# Side-chain replacements in a minibinder against a malectin domain

The target was a malectin domain-containing protein from an unclassified Pseudanabaena.

Target sequence: MSTADARTCTPLQVVGGSGTQVEKKITPGGTLLTNDNWNTDFAVPSGTNFNRYVAAITPKDNANYSIKFFLKYSNNTVDKYYDQTSALKKGKLLLISGEPRARESPYQINILVGGLEAIGTEYSLTVSGCY

Starting binder sequence: QNLIYFPDVDDRQLDFILREVEEVAGERGIAKRELARLSDAELRSLVRAVLRFLRTLGFEFPEDVVFERVRARVR

Backbone model:
Amino acid sequence: MSTADARTCTPLQVVGGSGTQVEKKITPGGTLLTNDNWNTDFAVPSGTNFNRYVAAITPKDNANYSIKFFLKYSNNTVDKYYDQTSALKKGKLLLISGEPRARESPYQINILVGGLEAIGTEYSLTVSGCY
Amino acid sequence: QNLIYFPDVDDRQLDFILREVEEVAGERGIAKRELARLSDAELRSLVRAVLRFLRTLGFEFPEDVVFERVRARVR
Repeated sequence: MSTADARTCTPLQVVGGSGTQVEKKITPGGTLLTNDNWNTDFAVPSGTNFNRYVAAITPKDNANYSIKFFLKYSNNTVDKYYDQTSALKKGKLLLISGEPRARESPYQINILVGGLEAIGTEYSLTVSGCY
Repeated sequence: QNLIYFPDVDDRQLDFILREVEEVAGERGIAKRELARLSDAELRSLVRAVLRFLRTLGFEFPEDVVFERVRARVR
């Protein structure tokens, strides 16, 4: 009866930070040197076989946010699952998902949240792996 | 636990939820084209499973509102 309700999600750790939840203010990035502020990487633990990755983004301001979502694999290949600039409203959750390649797990998930029209705004972000 | 309650669902959220409903349906042997023919109880069961999944991510959506929006979309 309820076996289909057994989907389990695990929040992923932020690379180069602490914890699993990101709170960021979008700052200008030098286009030649860095978009580091706009990008956040999340670690996928080795030995996991997640079949889905979910990004949850909550804007803290009304703005046009540029958002991209990538699954990163060994040998520097990536798959892109989202690439839009969207007018988001404060507090209105955006959910994005991506499915990994068959029989291959990404080692990191990358989310870009930025855009020139969103500079100075804030958002919160989590990424989870799910079965 | 940081469970965040949403009193409604917007179009982007509904797009996500519908794709998840289609995934759960497929796991239960229900093809995407069959969703429109499900009884209210059957479709509500799929919606409930997706909303439980969203609760594990920390987000709670109103079941009745989501069900009605999903029903309208699959017709």

All structures and binding outcomes described here were predicted by computation, and none was measured in an assay.

## Arg12Lys and Thr56Ser

In this binder, Arg12Lys with Thr56Ser was predicted to boost binding. In helix 1, Arg12 had hydrogen-bonded to the backbone of target Ala87 and rested against Leu94, whereas lysine lay against both Leu88 and Leu94. In helix 3, Ser56 grazed target Arg7 as well as Cys9. Neither replacement could be credited alone, and both entered the baseline, the best design so far.

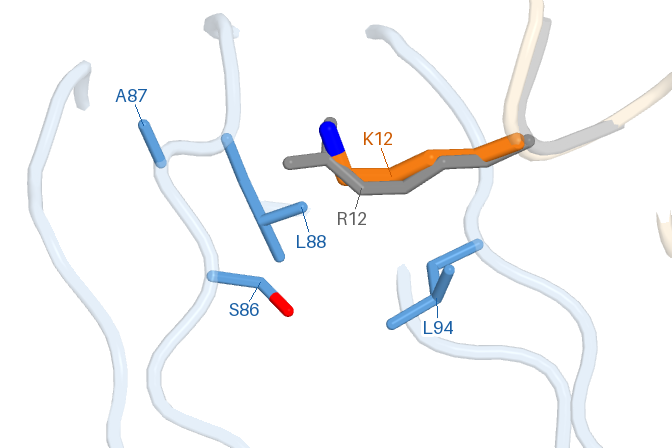
Arg12Lys near target Ala87, Leu88 and Leu94, with the old side chain gray, the new one orange and target residues blue. Only one of the repeated predictions is pictured each time, with dashes for its possible hydrogen bonds; some don't hold up in repeat predictions, and the text doesn't count them.

## Glu20Tyr and Leu57Met

The Glu20Tyr and Leu57Met replacements sharply reduced predicted affinity, leaving no reliably modelled complex. Binder Glu20 had formed a salt bridge with target Arg52, and binder Leu57 had nestled against target Cys9 and Val54. The lost charge or the altered hydrophobic shape could have been responsible.

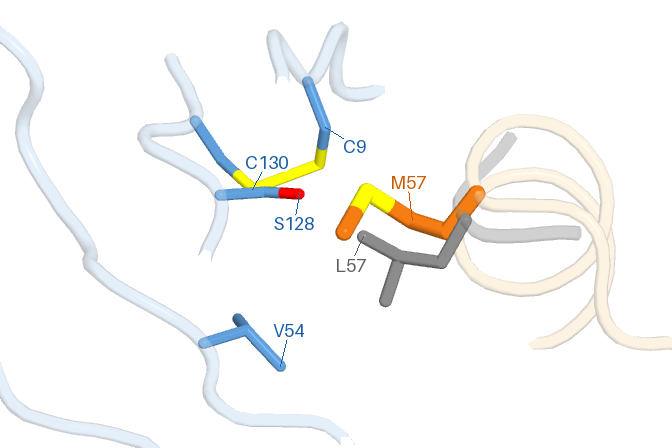
Leu57Met, overlaid on the earlier pose, near target Cys9 and Val54.

## Gln13Ile and Phe59Leu

The Gln13Ile, Phe59Leu variant was predicted to bind about as tightly as the baseline and was not retained. Ile13 exchanged a hydrogen bond to the backbone of target Leu93 for nonpolar contact with Leu93 and Leu95. In strand 2, binder Leu59 still met those leucines but lost target Ala56, while binder Ser56 engaged target Arg7 and Cys9 more closely. Gains and losses may have cancelled.

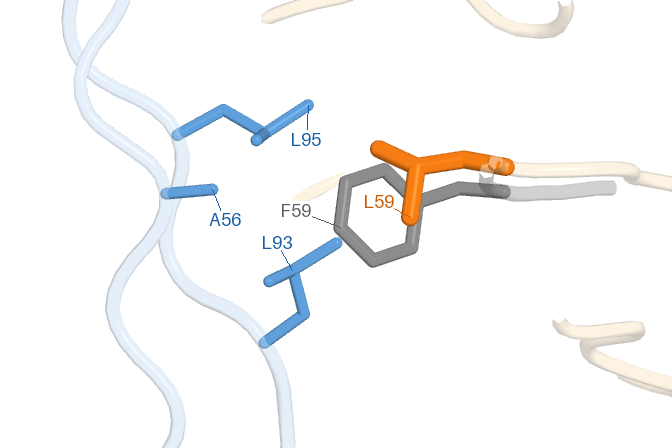
Phe59Leu near target Ala56, Leu93 and Leu95.

## Phe16Glu, Arg28Lys and Leu57Ile

Computed affinity following Phe16Glu, Arg28Lys and Leu57Ile fell far below the baseline. In helix 1, Phe16 had covered target Val54, Leu95 and Ile96, and binder Arg28 had paired with target Asp5. No dependable pose emerged. A carboxylate on that hydrophobic patch was plausibly costly, although the milder replacements could have contributed.

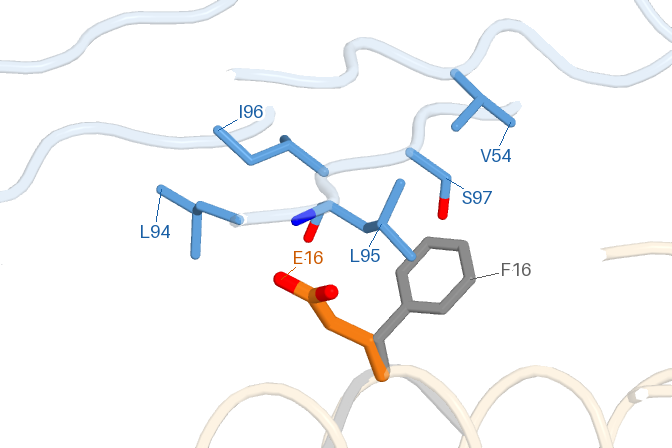
Phe16Glu, overlaid on the earlier pose, near target Val54, Leu95 and Ile96.

## Lys12Leu, Glu27Asp and Ser56Thr

With Lys12Leu, Glu27Asp and Ser56Thr made, recognition was expected to continue essentially unaltered, so the baseline stood. Leu12 kept contact with target Leu94 alone, and the shorter Asp27 lost the salt bridge to target Arg7. Binder Thr56 remained peripheral. A new hydrogen bond from binder Glu20 to target Ser97 may have compensated.

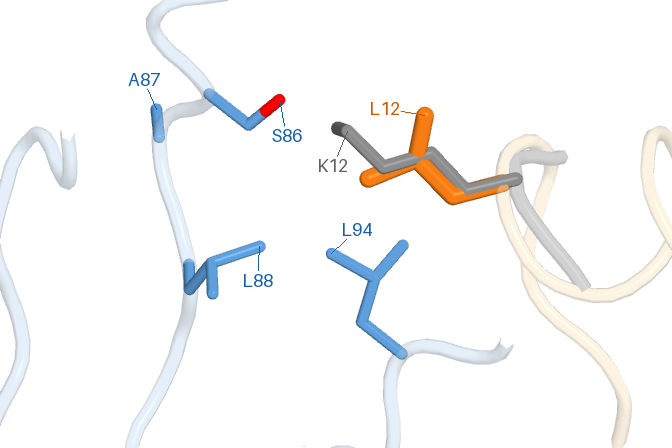
Lys12Leu near target Leu88 and Leu94.

## Phe16Ile, Glu20Asp and Phe59Trp

In the predictions, Phe16Ile, Glu20Asp and Phe59Trp together appeared to compromise binding severely, and the binder could not be placed reliably. The variant removed the ring over target Val54 and Leu95, shortened the acid facing target Arg52, and enlarged the ring beside target Ala56 and Leu93. Any of these could have spoiled the fit.

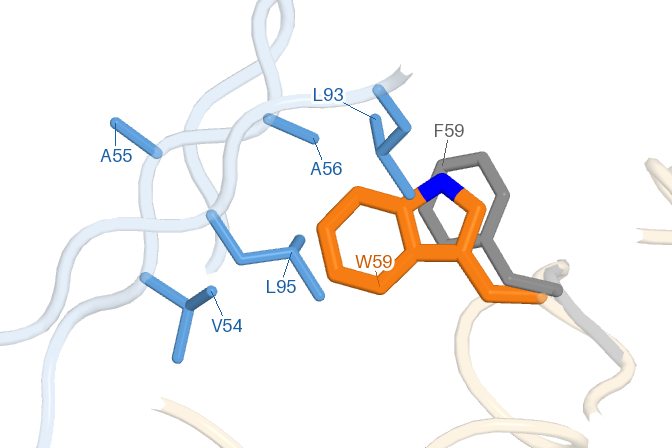
Phe59Trp, overlaid on the earlier pose, near target Ala56, Leu93 and Leu95.

## Phe16Met, Arg52Ile and Leu57Arg

In this binder, Phe16Met, Arg52Ile and Leu57Arg greatly reduced predicted binding, leaving the pose uncertain. The binder's own Arg52 had only brushed target Asp5. Likelier causes were the loss of the Phe16 ring and the arrival of a charge where leucine had met target Cys9 and Val54.

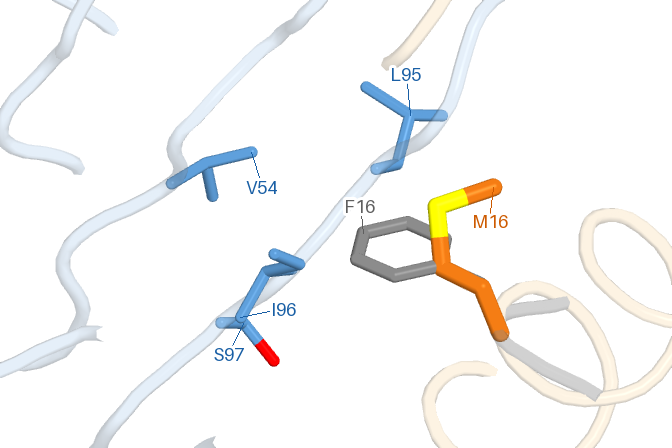
Phe16Met, overlaid on the earlier pose, near target Val54, Leu95 and Ile96.

## Phe16Tyr

The Phe16Tyr replacement was roughly neutral for predicted affinity and was not carried forward. Tyrosine stayed against target Leu95 and Ile96, lost Val54 and hydrogen-bonded to Ser97. Keeping the aromatic ring apparently preserved the fit, while the hydroxyl brought no net benefit.

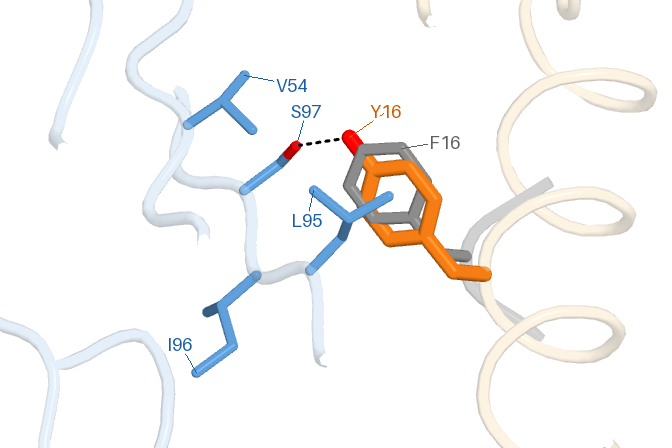
Phe16Tyr near target Val54, Leu95, Ile96 and Ser97.

## Glu20Lys and Arg52Phe

The Glu20Lys, Arg52Phe variant was predicted to bind far less tightly than the baseline and yielded no credible complex. Lys20 put a positive charge where glutamate had paired with target Arg52, suggesting repulsion. The effect of phenylalanine at binder position 52, formerly near target Asp5, could not be separated.

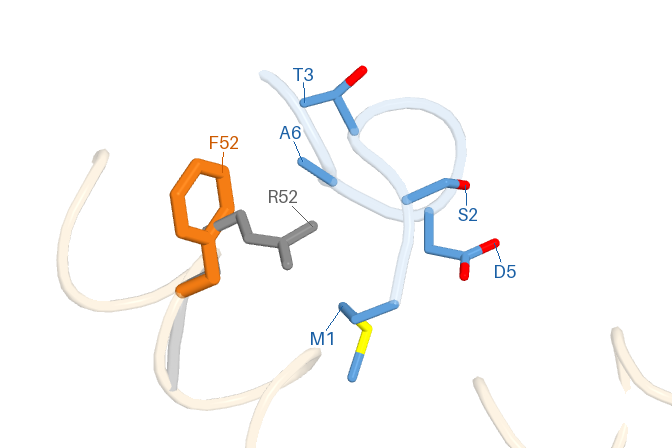
Binder Arg52Phe, overlaid on the earlier pose, near target Thr3, Asp5 and Ala6.

## Phe16Asn, Phe53Met and Leu57Tyr

Modelled affinity following Phe16Asn, Phe53Met and Leu57Tyr decreased steeply, with no settled binding geometry. Binder Phe53 had lain against target Arg7, Cys9 and Cys130 in the starting design, a helical turn from binder Leu57. Hydrophobic contacts from helices 1 and 3 were probably disturbed together.

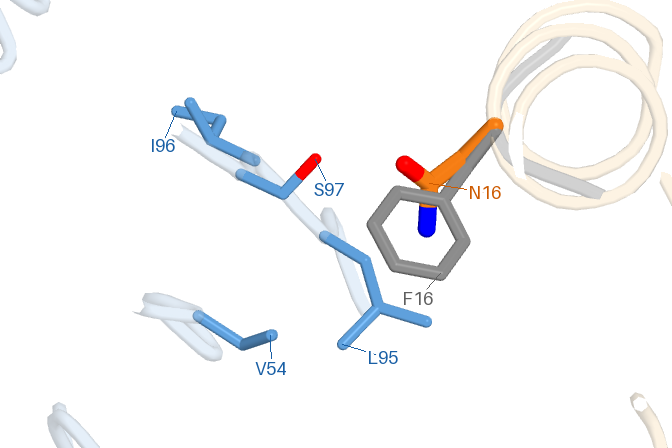
Phe16Asn, overlaid on the earlier pose, near target Val54, Leu95 and Ile96.

## Phe16Ile

With Phe16Ile alone, recognition was expected to deteriorate greatly, and no trustworthy pose remained. Hydrophobicity was therefore insufficient at this position. The shorter, β-branched isoleucine probably could not cover target Val54, Leu95 and Ile96 as a flat ring had.

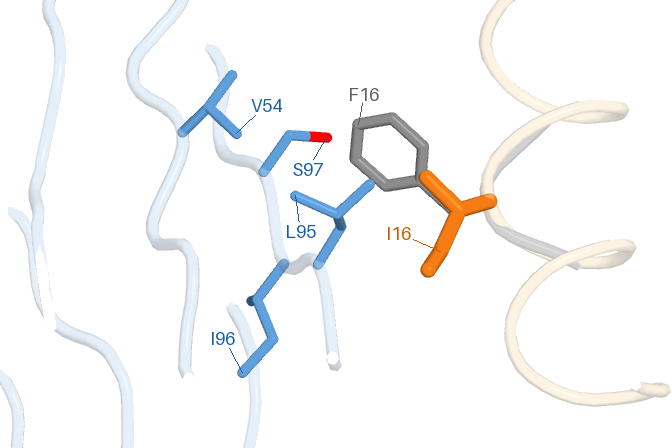
Phe16Ile, overlaid on the earlier pose, near target Val54, Leu95 and Ile96.

## Leu54Met

By computation, Leu54Met appeared to be neutral, and the baseline was kept. This helix 3 methionine settled against target Leu95, which leucine had scarcely reached, and binder Ser56 gained packing and a backbone hydrogen bond at target Cys9. The added contacts brought no evident advantage.

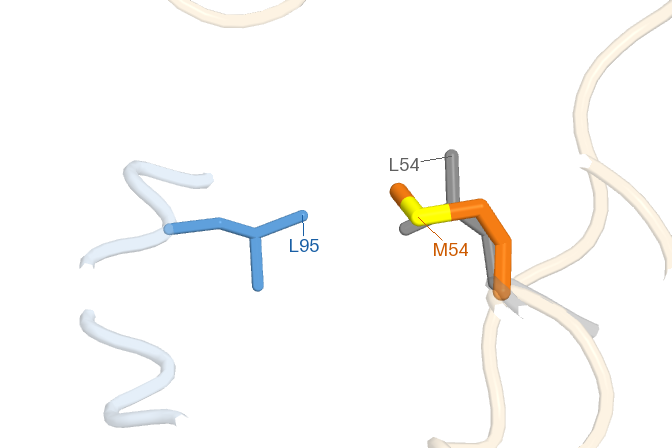
Leu54Met near target Leu95.

## Glu20Asp and Ser56Thr

In this binder, Glu20Asp with Ser56Thr strongly reduced predicted binding and left the complex ill defined. Threonine had been tolerated at position 56, near target Arg7 and Cys9, so Asp20 was the likelier cause, though it was not tested alone. Aspartate, one methylene shorter than glutamate, may have fallen short of target Arg52.

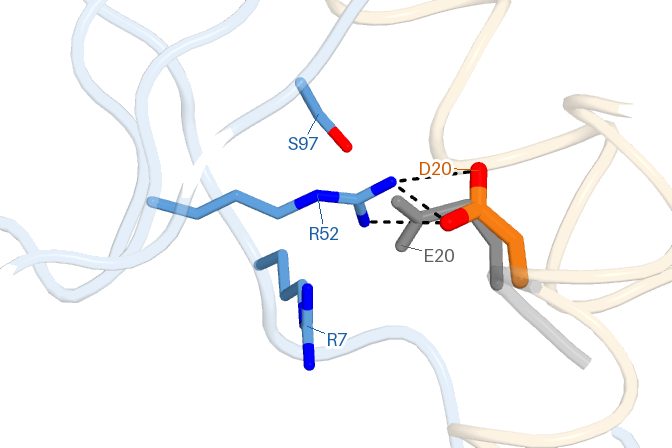
Glu20Asp near target Arg7, Arg52 and Ser97.

## Phe16Asn and Glu20Asp

The Phe16Asn and Glu20Asp replacements greatly lowered computed affinity, and no convincing pose was found. A small amide replaced the ring over target Leu95 while the acid facing target Arg52 was shortened, plausibly weakening neighbouring anchors on helix 1.

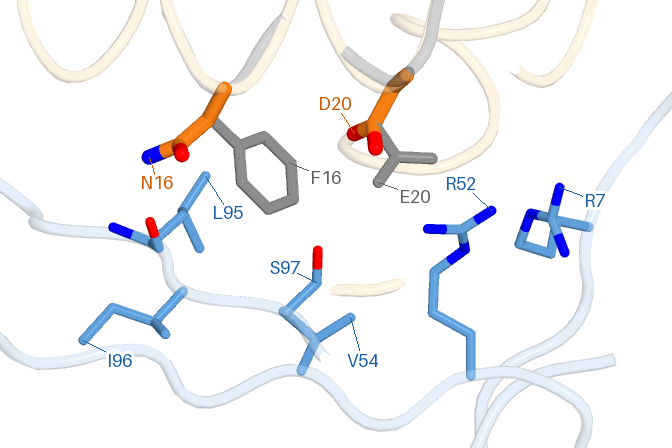
Phe16Asn and Glu20Asp, overlaid on the earlier pose, near target Arg52, Val54 and Leu95.

## Arg19Lys, Ala41Ser and Ser56Thr

The Arg19Lys, Ala41Ser, Ser56Thr variant was predicted to bind about as tightly as the baseline and was set aside. Binder Arg19 had made no lasting contact, whereas Lys19 hydrogen-bonded to target Ser97, as did binder Glu20. Binder Ser41 stayed off the interface and Thr56 at its margin. The new bonds may merely have replaced bonds to water.

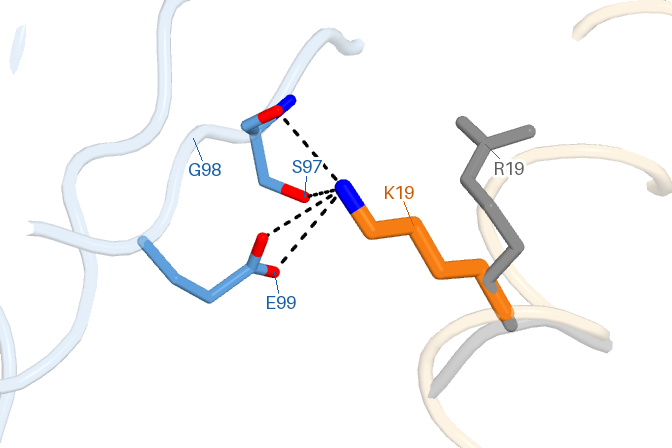
Arg19Lys near target Ser97, Gly98 and Glu99.

## Ile4Lys, Asp15Glu and Val24Ile

Predicted affinity following Ile4Lys, Asp15Glu and Val24Ile increased, and all three entered the baseline. None of the original residues had made steady contact. Lys4, in strand 1, now grazed target Thr58, and Ile24, in helix 1, brushed target Arg7, while binder Glu15 remained unengaged. Binder Ser56 gained a hydrogen bond to the backbone of target Arg7. These small shifts did not single out a cause.

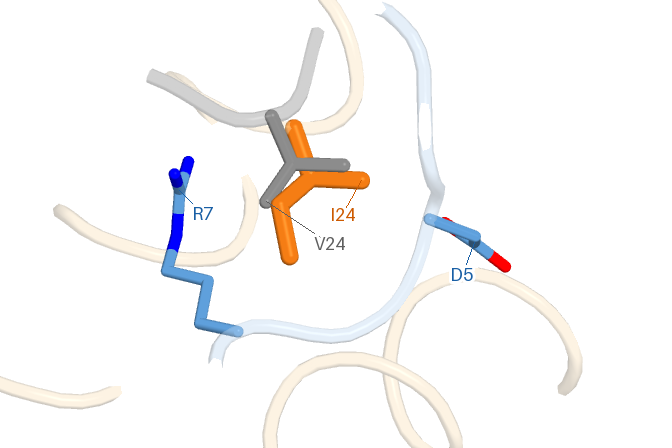
Val24Ile near target Asp5 and Arg7.

## Phe16Ala

With Phe16Ala made in the new baseline, recognition was expected to deteriorate severely. The binder had no well-defined placement, presumably because a methyl group left the hydrophobic surface around target Val54, Leu95 and Ile96 uncovered.

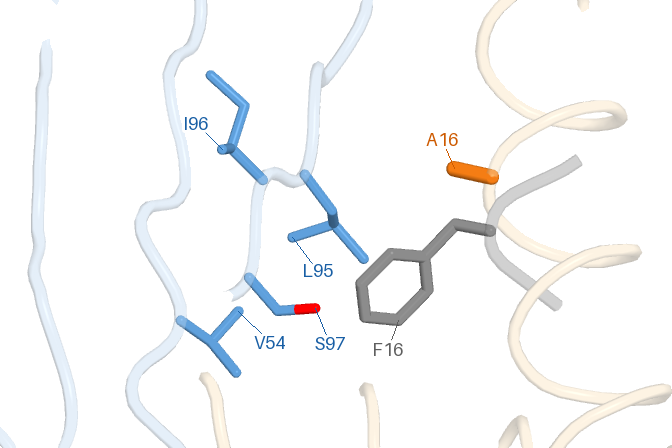
Phe16Ala, overlaid on the earlier pose, near target Val54, Leu95 and Ile96.

## Gln13Ala

In the predictions, Gln13Ala appeared to boost binding greatly, and it joined the baseline. Alanine gave up the hydrogen bond to the backbone of target Leu93 and only skimmed that residue. Binder Asp10 and Phe61 gained contact with target Lys92 and Leu93, respectively, although binder Phe53 lost target Val54 and binder Glu27 approached the like-charged target Asp5. The smaller side chain may have let the binder settle better against this target loop.

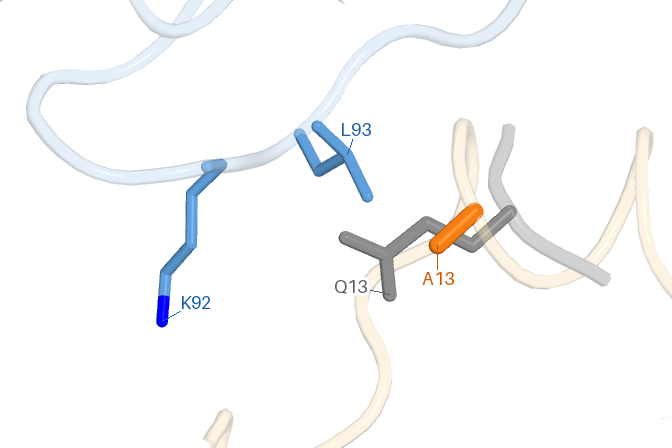
Gln13Ala near target Lys92 and Leu93.

## Phe16Val and Arg28Met

In this binder, Phe16Val with Arg28Met sharply reduced predicted binding, and neither was kept. The variant, which had no reliable pose, lacked both the ring against target Leu95 and the charge that paired with target Asp5. Earlier variants implicated position 16, leaving the cost of Met28 unresolved.

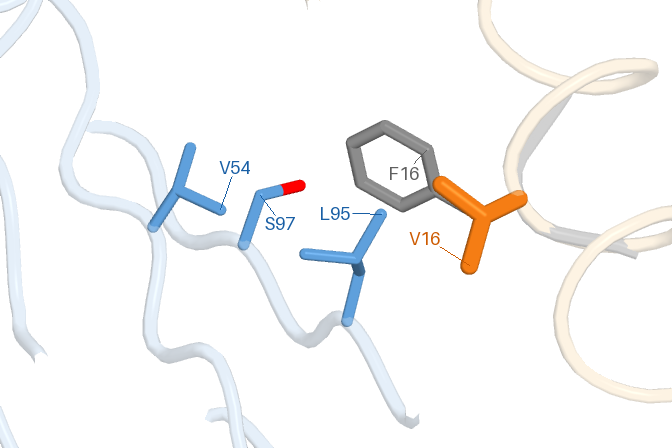
Phe16Val, overlaid on the earlier pose, near target Val54, Leu95 and Ser97.

## Ile4Lys, Arg12Lys, Gln13Ala, Asp15Glu, Val24Ile and Thr56Ser combined

The best design carried these six replacements. It was predicted to bind far better than the starting binder, through a confidently modelled interface.

Final binder sequence: QNLKYFPDVDDKALEFILREVEEIAGERGIAKRELARLSDAELRSLVRAVLRFLRSLGFEFPEDVVFERVRARVR

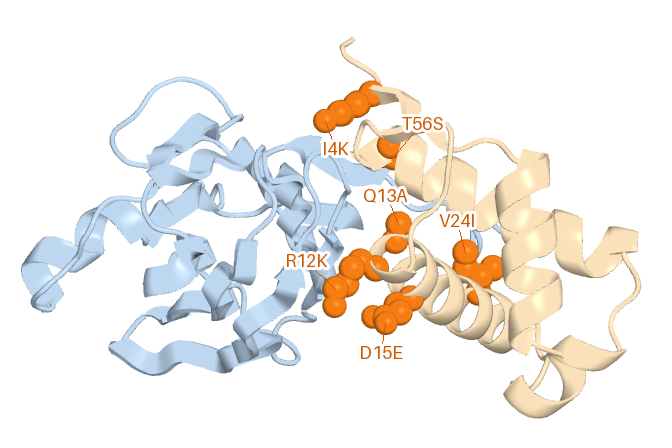
The final complex, with the target pale blue, the binder pale orange and side chains differing from the start as orange spheres.

The predictions favored an aromatic ring at binder position 16 over target Leu95. Phenylalanine and tyrosine served, whereas isoleucine and alanine were each very costly alone. They also favored glutamate at position 20 opposite target Arg52: every variant that shortened it or removed or reversed its charge fared far worse, although each carried other replacements. The same caveat applied to keeping binder Leu57 against target Cys9 and Val54. At binder position 13, alanine was strongly preferred to glutamine.

Around this core, the favored design placed Phe6, Phe59 and Phe61 against target Leu93, Lys12 against target Leu88 and Leu94, and Phe53 and Ser56 against target Cys9. Binder Glu23, Glu27 and Arg28 formed salt bridges with target Arg52, Arg7 and Asp5, respectively. Extra hydrogen bonds to target Ser97 brought no clear predicted gain, and the changes most consistently disfavored were losing the ring at binder position 16 or altering Glu20 or Leu57.